User: My target is SarZ, an HTH-type transcriptional regulator from Bacillota. Where does my 69-residue minibinder sit on it?

Target: MSLKLVDTNISQLVREVSRKMDTILFPISDEYNLTNMKYKVLQEINKKNTANIGEIGQALGIADGNISNMCKKLEKEGYLKRTRSIEDERIVTVTLTDKGIEAVKNVKDELEKKYKNCKEDLTDEELEQIIYSFVILNKHLDNLASFE

Starting binder: SKEMKKRYEKAYEEGLKKLKKLYKKLRKKGYSKKEAREEVRELHRILQAIYRFLSFYFNHVLGDDDEEQ

Backbone model:
Amino acid sequence: MSLKLVDTNISQLVREVSRKMDTILFPISDEYNLTNMKYKVLQEINKKNTANIGEIGQALGIADGNISNMCKKLEKEGYLKRTRSIEDERIVTVTLTDKGIEAVKNVKDELEKKYKNCKEDLTDEELEQIIYSFVILNKHLDNLASFE
Amino acid sequence: SKEMKKRYEKAYEEGLKKLKKLYKKLRKKGYSKKEAREEVRELHRILQAIYRFLSFYFNHVLGDDDEEQ
């Protein structure tokens, strides 16, 4: 039986926000023949410069088998290279190729072109409220993790 | 600002570590892998939604200063 740590209404709101974010990204990533998930993988690798497959999966909430298959496909398409660790062959490191770097840059540039300095920008106060929600959530996670 | 960006990025990293801790706690309390994973998943989605929005906003609406990152 589930603990229901998160209210159903909150879960629905969170999913709605995520769908809206995907709707923003998809038209642009699709123009470069990338699914939203493939783009997110490439973007995450780009942020870290060098990362193992497990780290990418954890950051994106993707199971190890699924992220490994996605990276294999992206390597075949020329976006990244996979390298097995000499010390532990279960560890696979990924780096972007020039094609992968260019793809991330192109999608980022198009998103920036479309949305930079939108007239309906958040106020500084509104933005601080969103950031502070992270702080409150983190404090609550500490309470949940320590609760017996 | 760059300080705001550092704050939300740090909050996300800390949140992920705390979710890993919570998963282990639920398993120790006797919840199955499936039960522990389901409970943590919804909290993870909340963290991801906030992070995705802030990352989008700072990187694409406000734009980044190349000198900082």

Model: Its two helices lie against a largely hydrophobic surface that includes target I130, I131, F134, L137 and L141, and they also reach the target's N-terminal region. All structures and outcomes here are computed predictions, with no assay behind them. Each step is compared with the reference, the best design so far.

User: What does M4N+L19M+E42W+R45W do?

Model: It ranks lower than the start. No reliable pose emerges, so the cause is uncertain. Binder E42 had a hydrogen bond to target S11 and a salt bridge to R15, and two bulky tryptophans may suit that polar patch poorly.

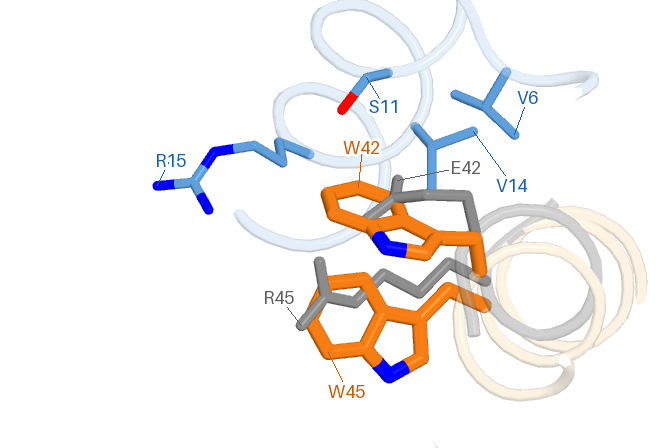
E42W and R45W near target S11 and R15, with old side chains gray, new ones orange and target residues blue. Only one of the repeated predictions is pictured each time, with dashes for its possible hydrogen bonds; a bond that most other predictions lack is treated as absent in the text.

User: How about N59Y+H60R?

Model: The pair is predicted to be neutral and is not kept. Late in helix 2, binder Y59 rests on target K108, while R60 trades target K108 and L111 for Y115 and a salt bridge to D121. Gains and losses may cancel.

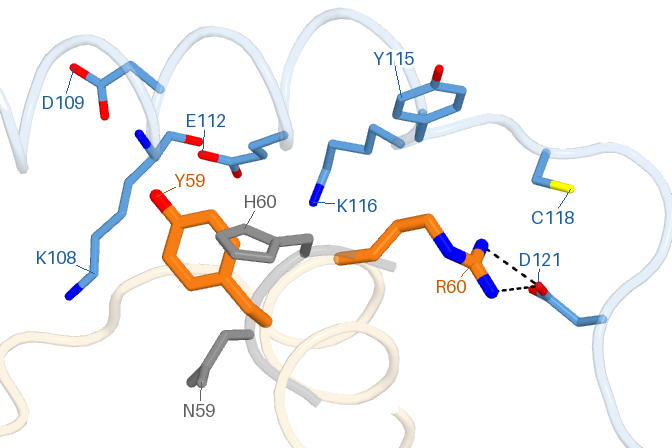
N59Y and H60R near target K108, Y115 and D121.

User: And E42Q+H60V?

Model: This outperforms the start in silico and becomes the reference. Binder Q42 keeps its contacts with target V6 and S11 but loses the salt bridge to R15. V60 lies against target L111 and E112, where a compact nonpolar group may fit better. Neither substitution can be credited alone.

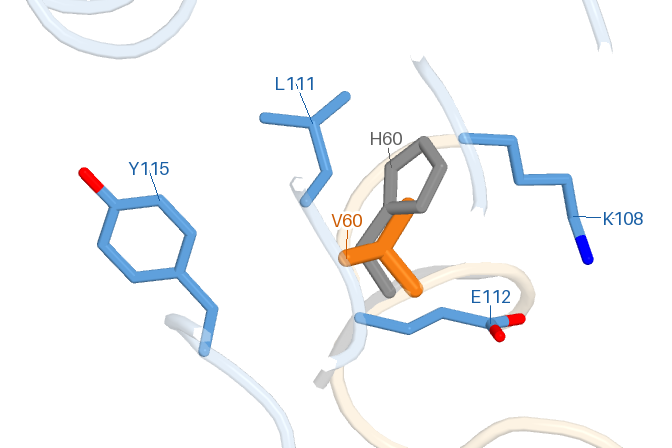
H60V beside target K108, L111 and E112.

User: What happens with Y31L?

Model: The rank is about unchanged, so Y31 stays. This binder loop tyrosine touches target M1 and L3, whereas leucine only grazes M1, suggesting that the ring's contacts contribute little.

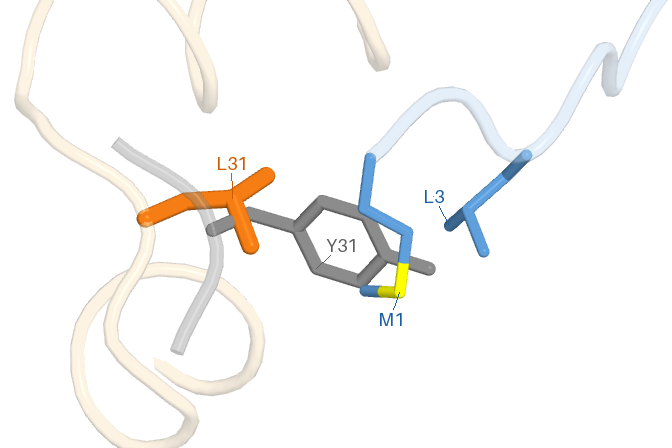
Y31L beside target M1 and L3.

User: What about G15A+K25D+L47R+F56Y?

Model: It is predicted to be strongly deleterious, and the binder cannot be placed with confidence. Binder L47 lay against target F134, L137 and L141, so arginine could bury a charge among hydrophobic groups. The other substitutions may also contribute.

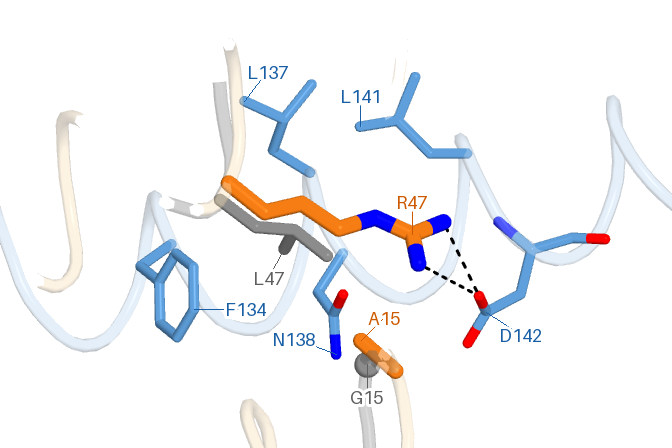
L47R and G15A near target F134, L137, N138 and L141.

User: How does H44Y fare?

Model: It is about level by the score and is not adopted. Binder H44 hydrogen-bonds to the backbone of target Q58 and A59. Tyrosine reaches L60 and G61 instead, while binder Q48 loses its hold on target L60, apparently an even exchange.

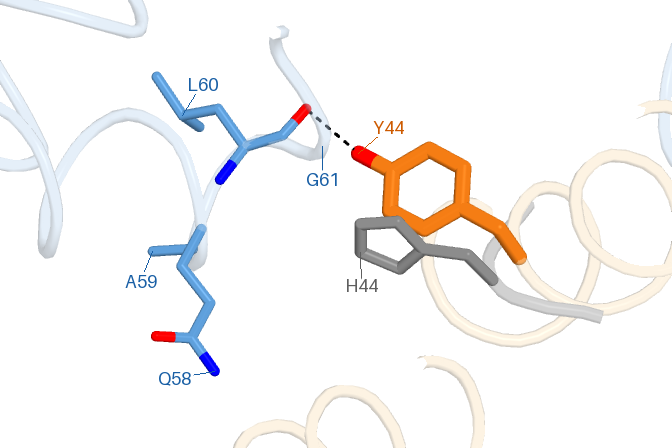
H44Y beside target Q58, A59, L60 and G61.

User: And L47A?

Model: This step is predicted to boost binding and is carried forward. Binder L47 met target F134, L137 and L141, while alanine only brushes the first two. Contacts alone do not explain the gain. A smaller side chain may let the helices settle more comfortably.

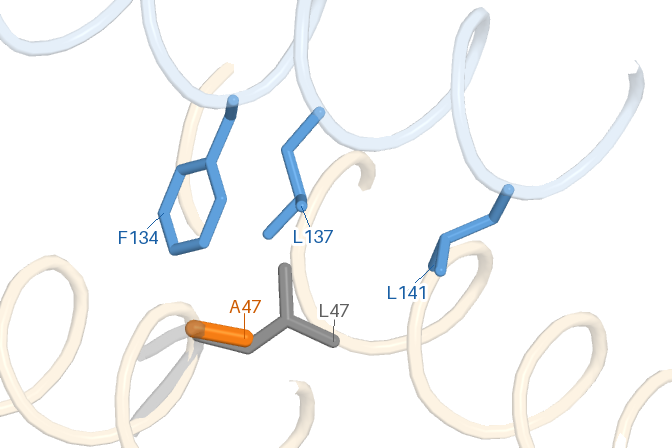
L47A facing target F134, L137 and L141.

User: What comes of E9N+K18A+E39A+L54F?

Model: It ranks far lower, with no dependable pose. The alanines remove binder K18's salt bridge to target D142 and the E39 side chain lying along target L3 to L5. Phenylalanine at binder 54 may also crowd target I130, I131 and F134. These effects cannot be separated.

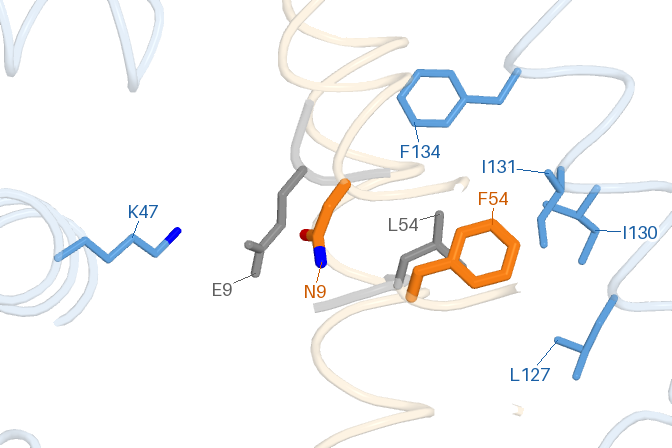
L54F and E9N with target K47, I130, I131 and F134.

User: What does K25A do?

Model: It is superior by the score and joins the reference. In helix 1, alanine keeps the contact with target A145 but gives up lysine's hydrogen bond to the F147 backbone. No new contact explains this, though alanine's preference for helices may help.

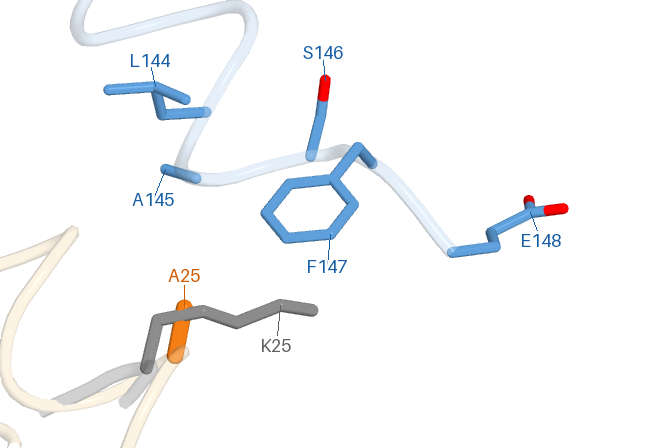
K25A near target A145 and F147.

User: And F56A?

Model: That is predicted to diminish binding, so F56 stays. The binder's ring nestles against target M21, I24 and Y115, while alanine makes no lasting contact, probably leaving that hydrophobic patch uncovered. The backbone hydrogen bond between binder V61 and target N117 also disappears.

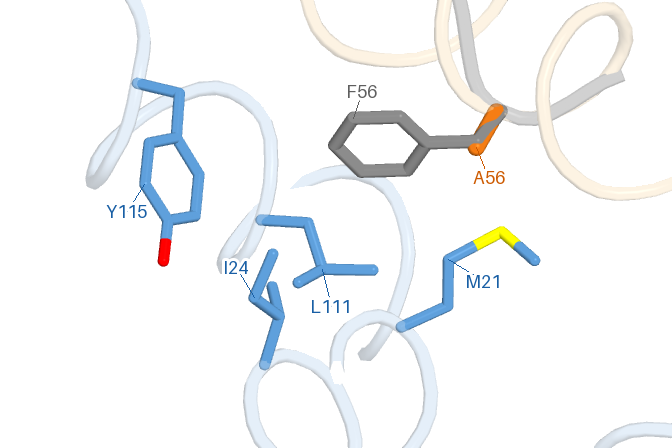
F56A facing target M21, I24 and Y115.

User: How about I46T+V60L?

Model: The pair underperforms badly in silico. Binder I46 touched target V6, I10, V14 and L137, and the smaller, polar threonine retains only V14. Binder L60 shifts from target L111 and E112 to Y115. Lost hydrophobic packing at 46 is a plausible cause, but this step does not isolate it.

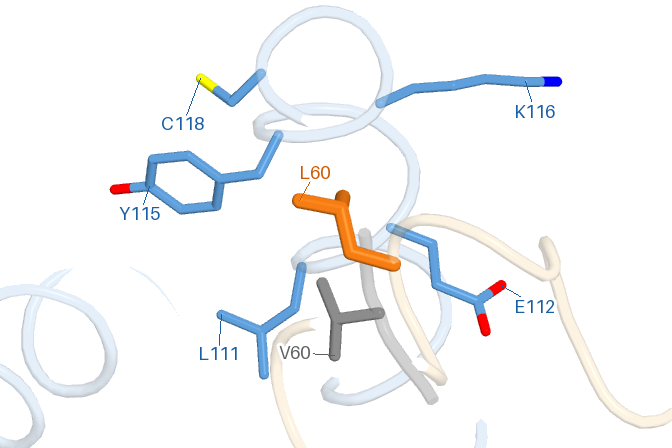
V60L near target L111, E112 and Y115.

User: What happens with L62Y?

Model: It is predicted to be neutral, and the reference stands. Either side chain at binder 62 merely skims target K116, so the ring seems to have little to engage.

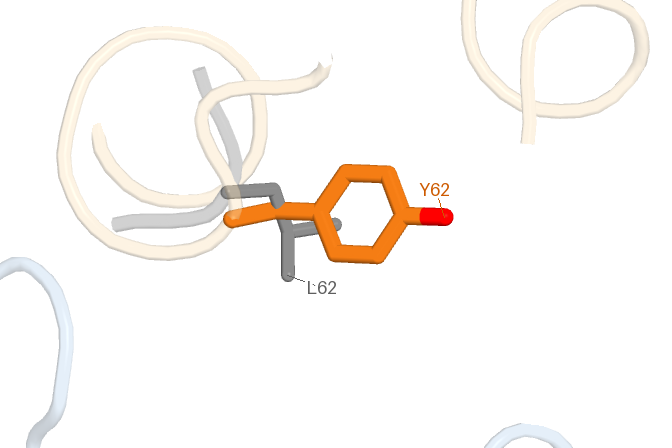
L62Y, with no target residue near enough to draw.

User: And I50Y+L54W?

Model: This is far inferior by the score, and no trustworthy pose is found. Binder I50 and L54 both lean on target F134, with L54 also meeting I130 and I131. Two large aromatics may overfill that space.

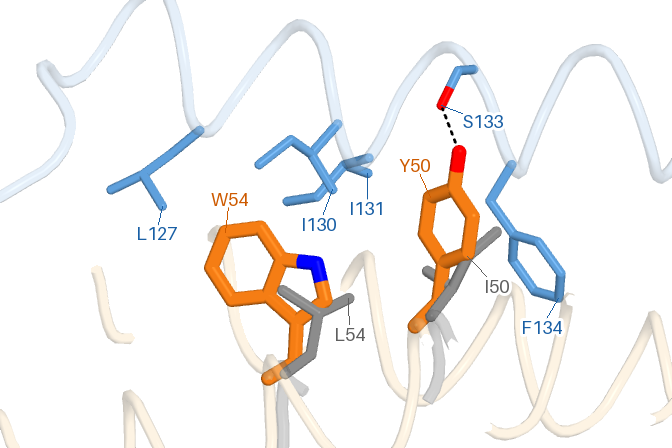
I50Y and L54W near target I130, I131 and F134.

User: What about G15K+K29R?

Model: It ranks much lower. Binder K15 reaches target L137 and L141, while binder L19 loses its contact with L141. R29 moves its hydrogen bond from the backbone of target F147 to that of L144. A long, charged residue at 15 may disturb hydrophobic packing, though R29 could share responsibility.

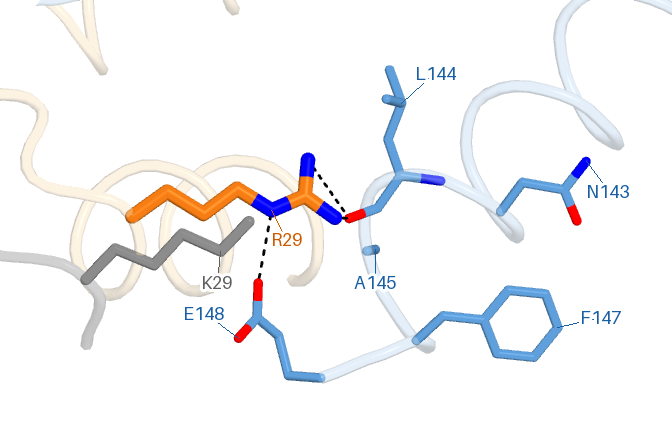
K29R near target L144, F147 and E148.

User: How does G15S+L43F+I50L+S55N fare?

Model: The set is predicted to be beneficial and becomes the reference. Binder S15 adds a hydrogen bond to target N138. F43 retains target L5, V6 and L141 and extends to L137, H140 and L144. Binder L50 touches target S133 as well as F134, while position 55 still has no steady partner. Fuller packing and the new bond may both help, but their shares are unknown.

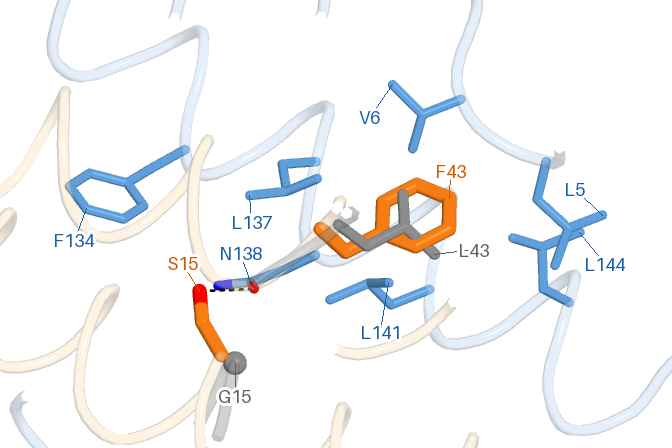
L43F and G15S among target L5, V6, L137, N138, L141 and L144.

User: What does M4I+E39Y do?

Model: It underperforms the reference in silico. Binder M4 rested on target L127 and I131, whereas isoleucine scarcely reaches I131. Y39 gains target K4 and L144 but loses glutamate's hydrogen bond to the L5 backbone. Either loss could matter.

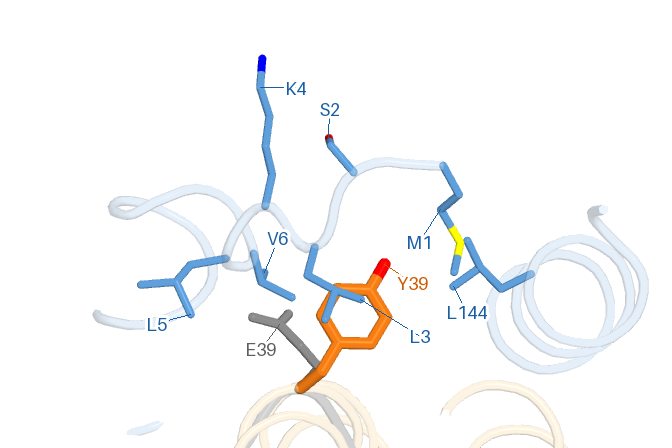
E39Y near target L3, K4, L5 and L144.

User: And S15Y?

Model: It is predicted to be deleterious, so serine stays. Tyrosine presses against target L137, N138 and L141 but lacks serine's hydrogen bond to N138. Binder Q48 also loses its bonds to the backbone of target A59 and L60, suggesting that the added bulk shifts the binder.

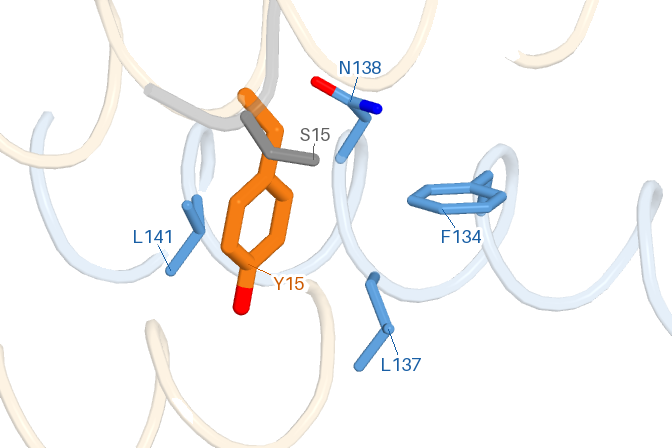
S15Y beside target L137, N138 and L141.

User: Which design is best overall?

Model: The one carrying G15S+K25A+E42Q+L43F+L47A+I50L+S55N+H60V. It ranks far higher than the start, and its interface is predicted with confidence.

Final binder: SKEMKKRYEKAYEESLKKLKKLYKALRKKGYSKKEAREEVRQFHRIAQALYRFLNFYFNVVLGDDDEEQ

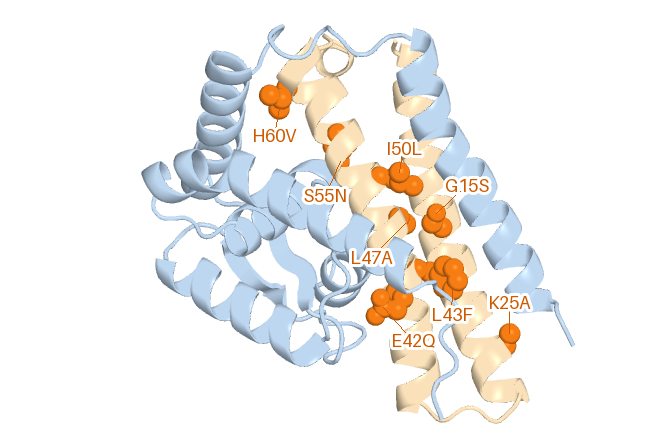
The whole final complex, with the target pale blue, the binder pale orange and side chains that differ from the start as orange spheres.

User: What does this target want from a binder?

Model: The predictions favor a hydrophobic face on helix 2 with carefully sized side chains. That means an aromatic at binder 56 against target M21, I24 and Y115, but a small alanine at 47 near target F134. Combined substitutions also support, less directly, phenylalanine at binder 43, aliphatic residues at 46, 50 and 54, and valine at 60.

Around that core, they favor alanine at binder 25 and a small residue at 15, where serine can bond to target N138. The best design also keeps polar links from binder K18 to target D142, E39 to the L5 backbone, and Q42 to S11. Binder 31, 44 and 62 tolerate the substitutions tried.

The predictions argue against bulk at binder 15 and against removing the ring at 56. With less certainty, they also disfavor a charge at 47, a polar residue at 46, tryptophans at 42 and 45, and large aromatics at 50 and 54.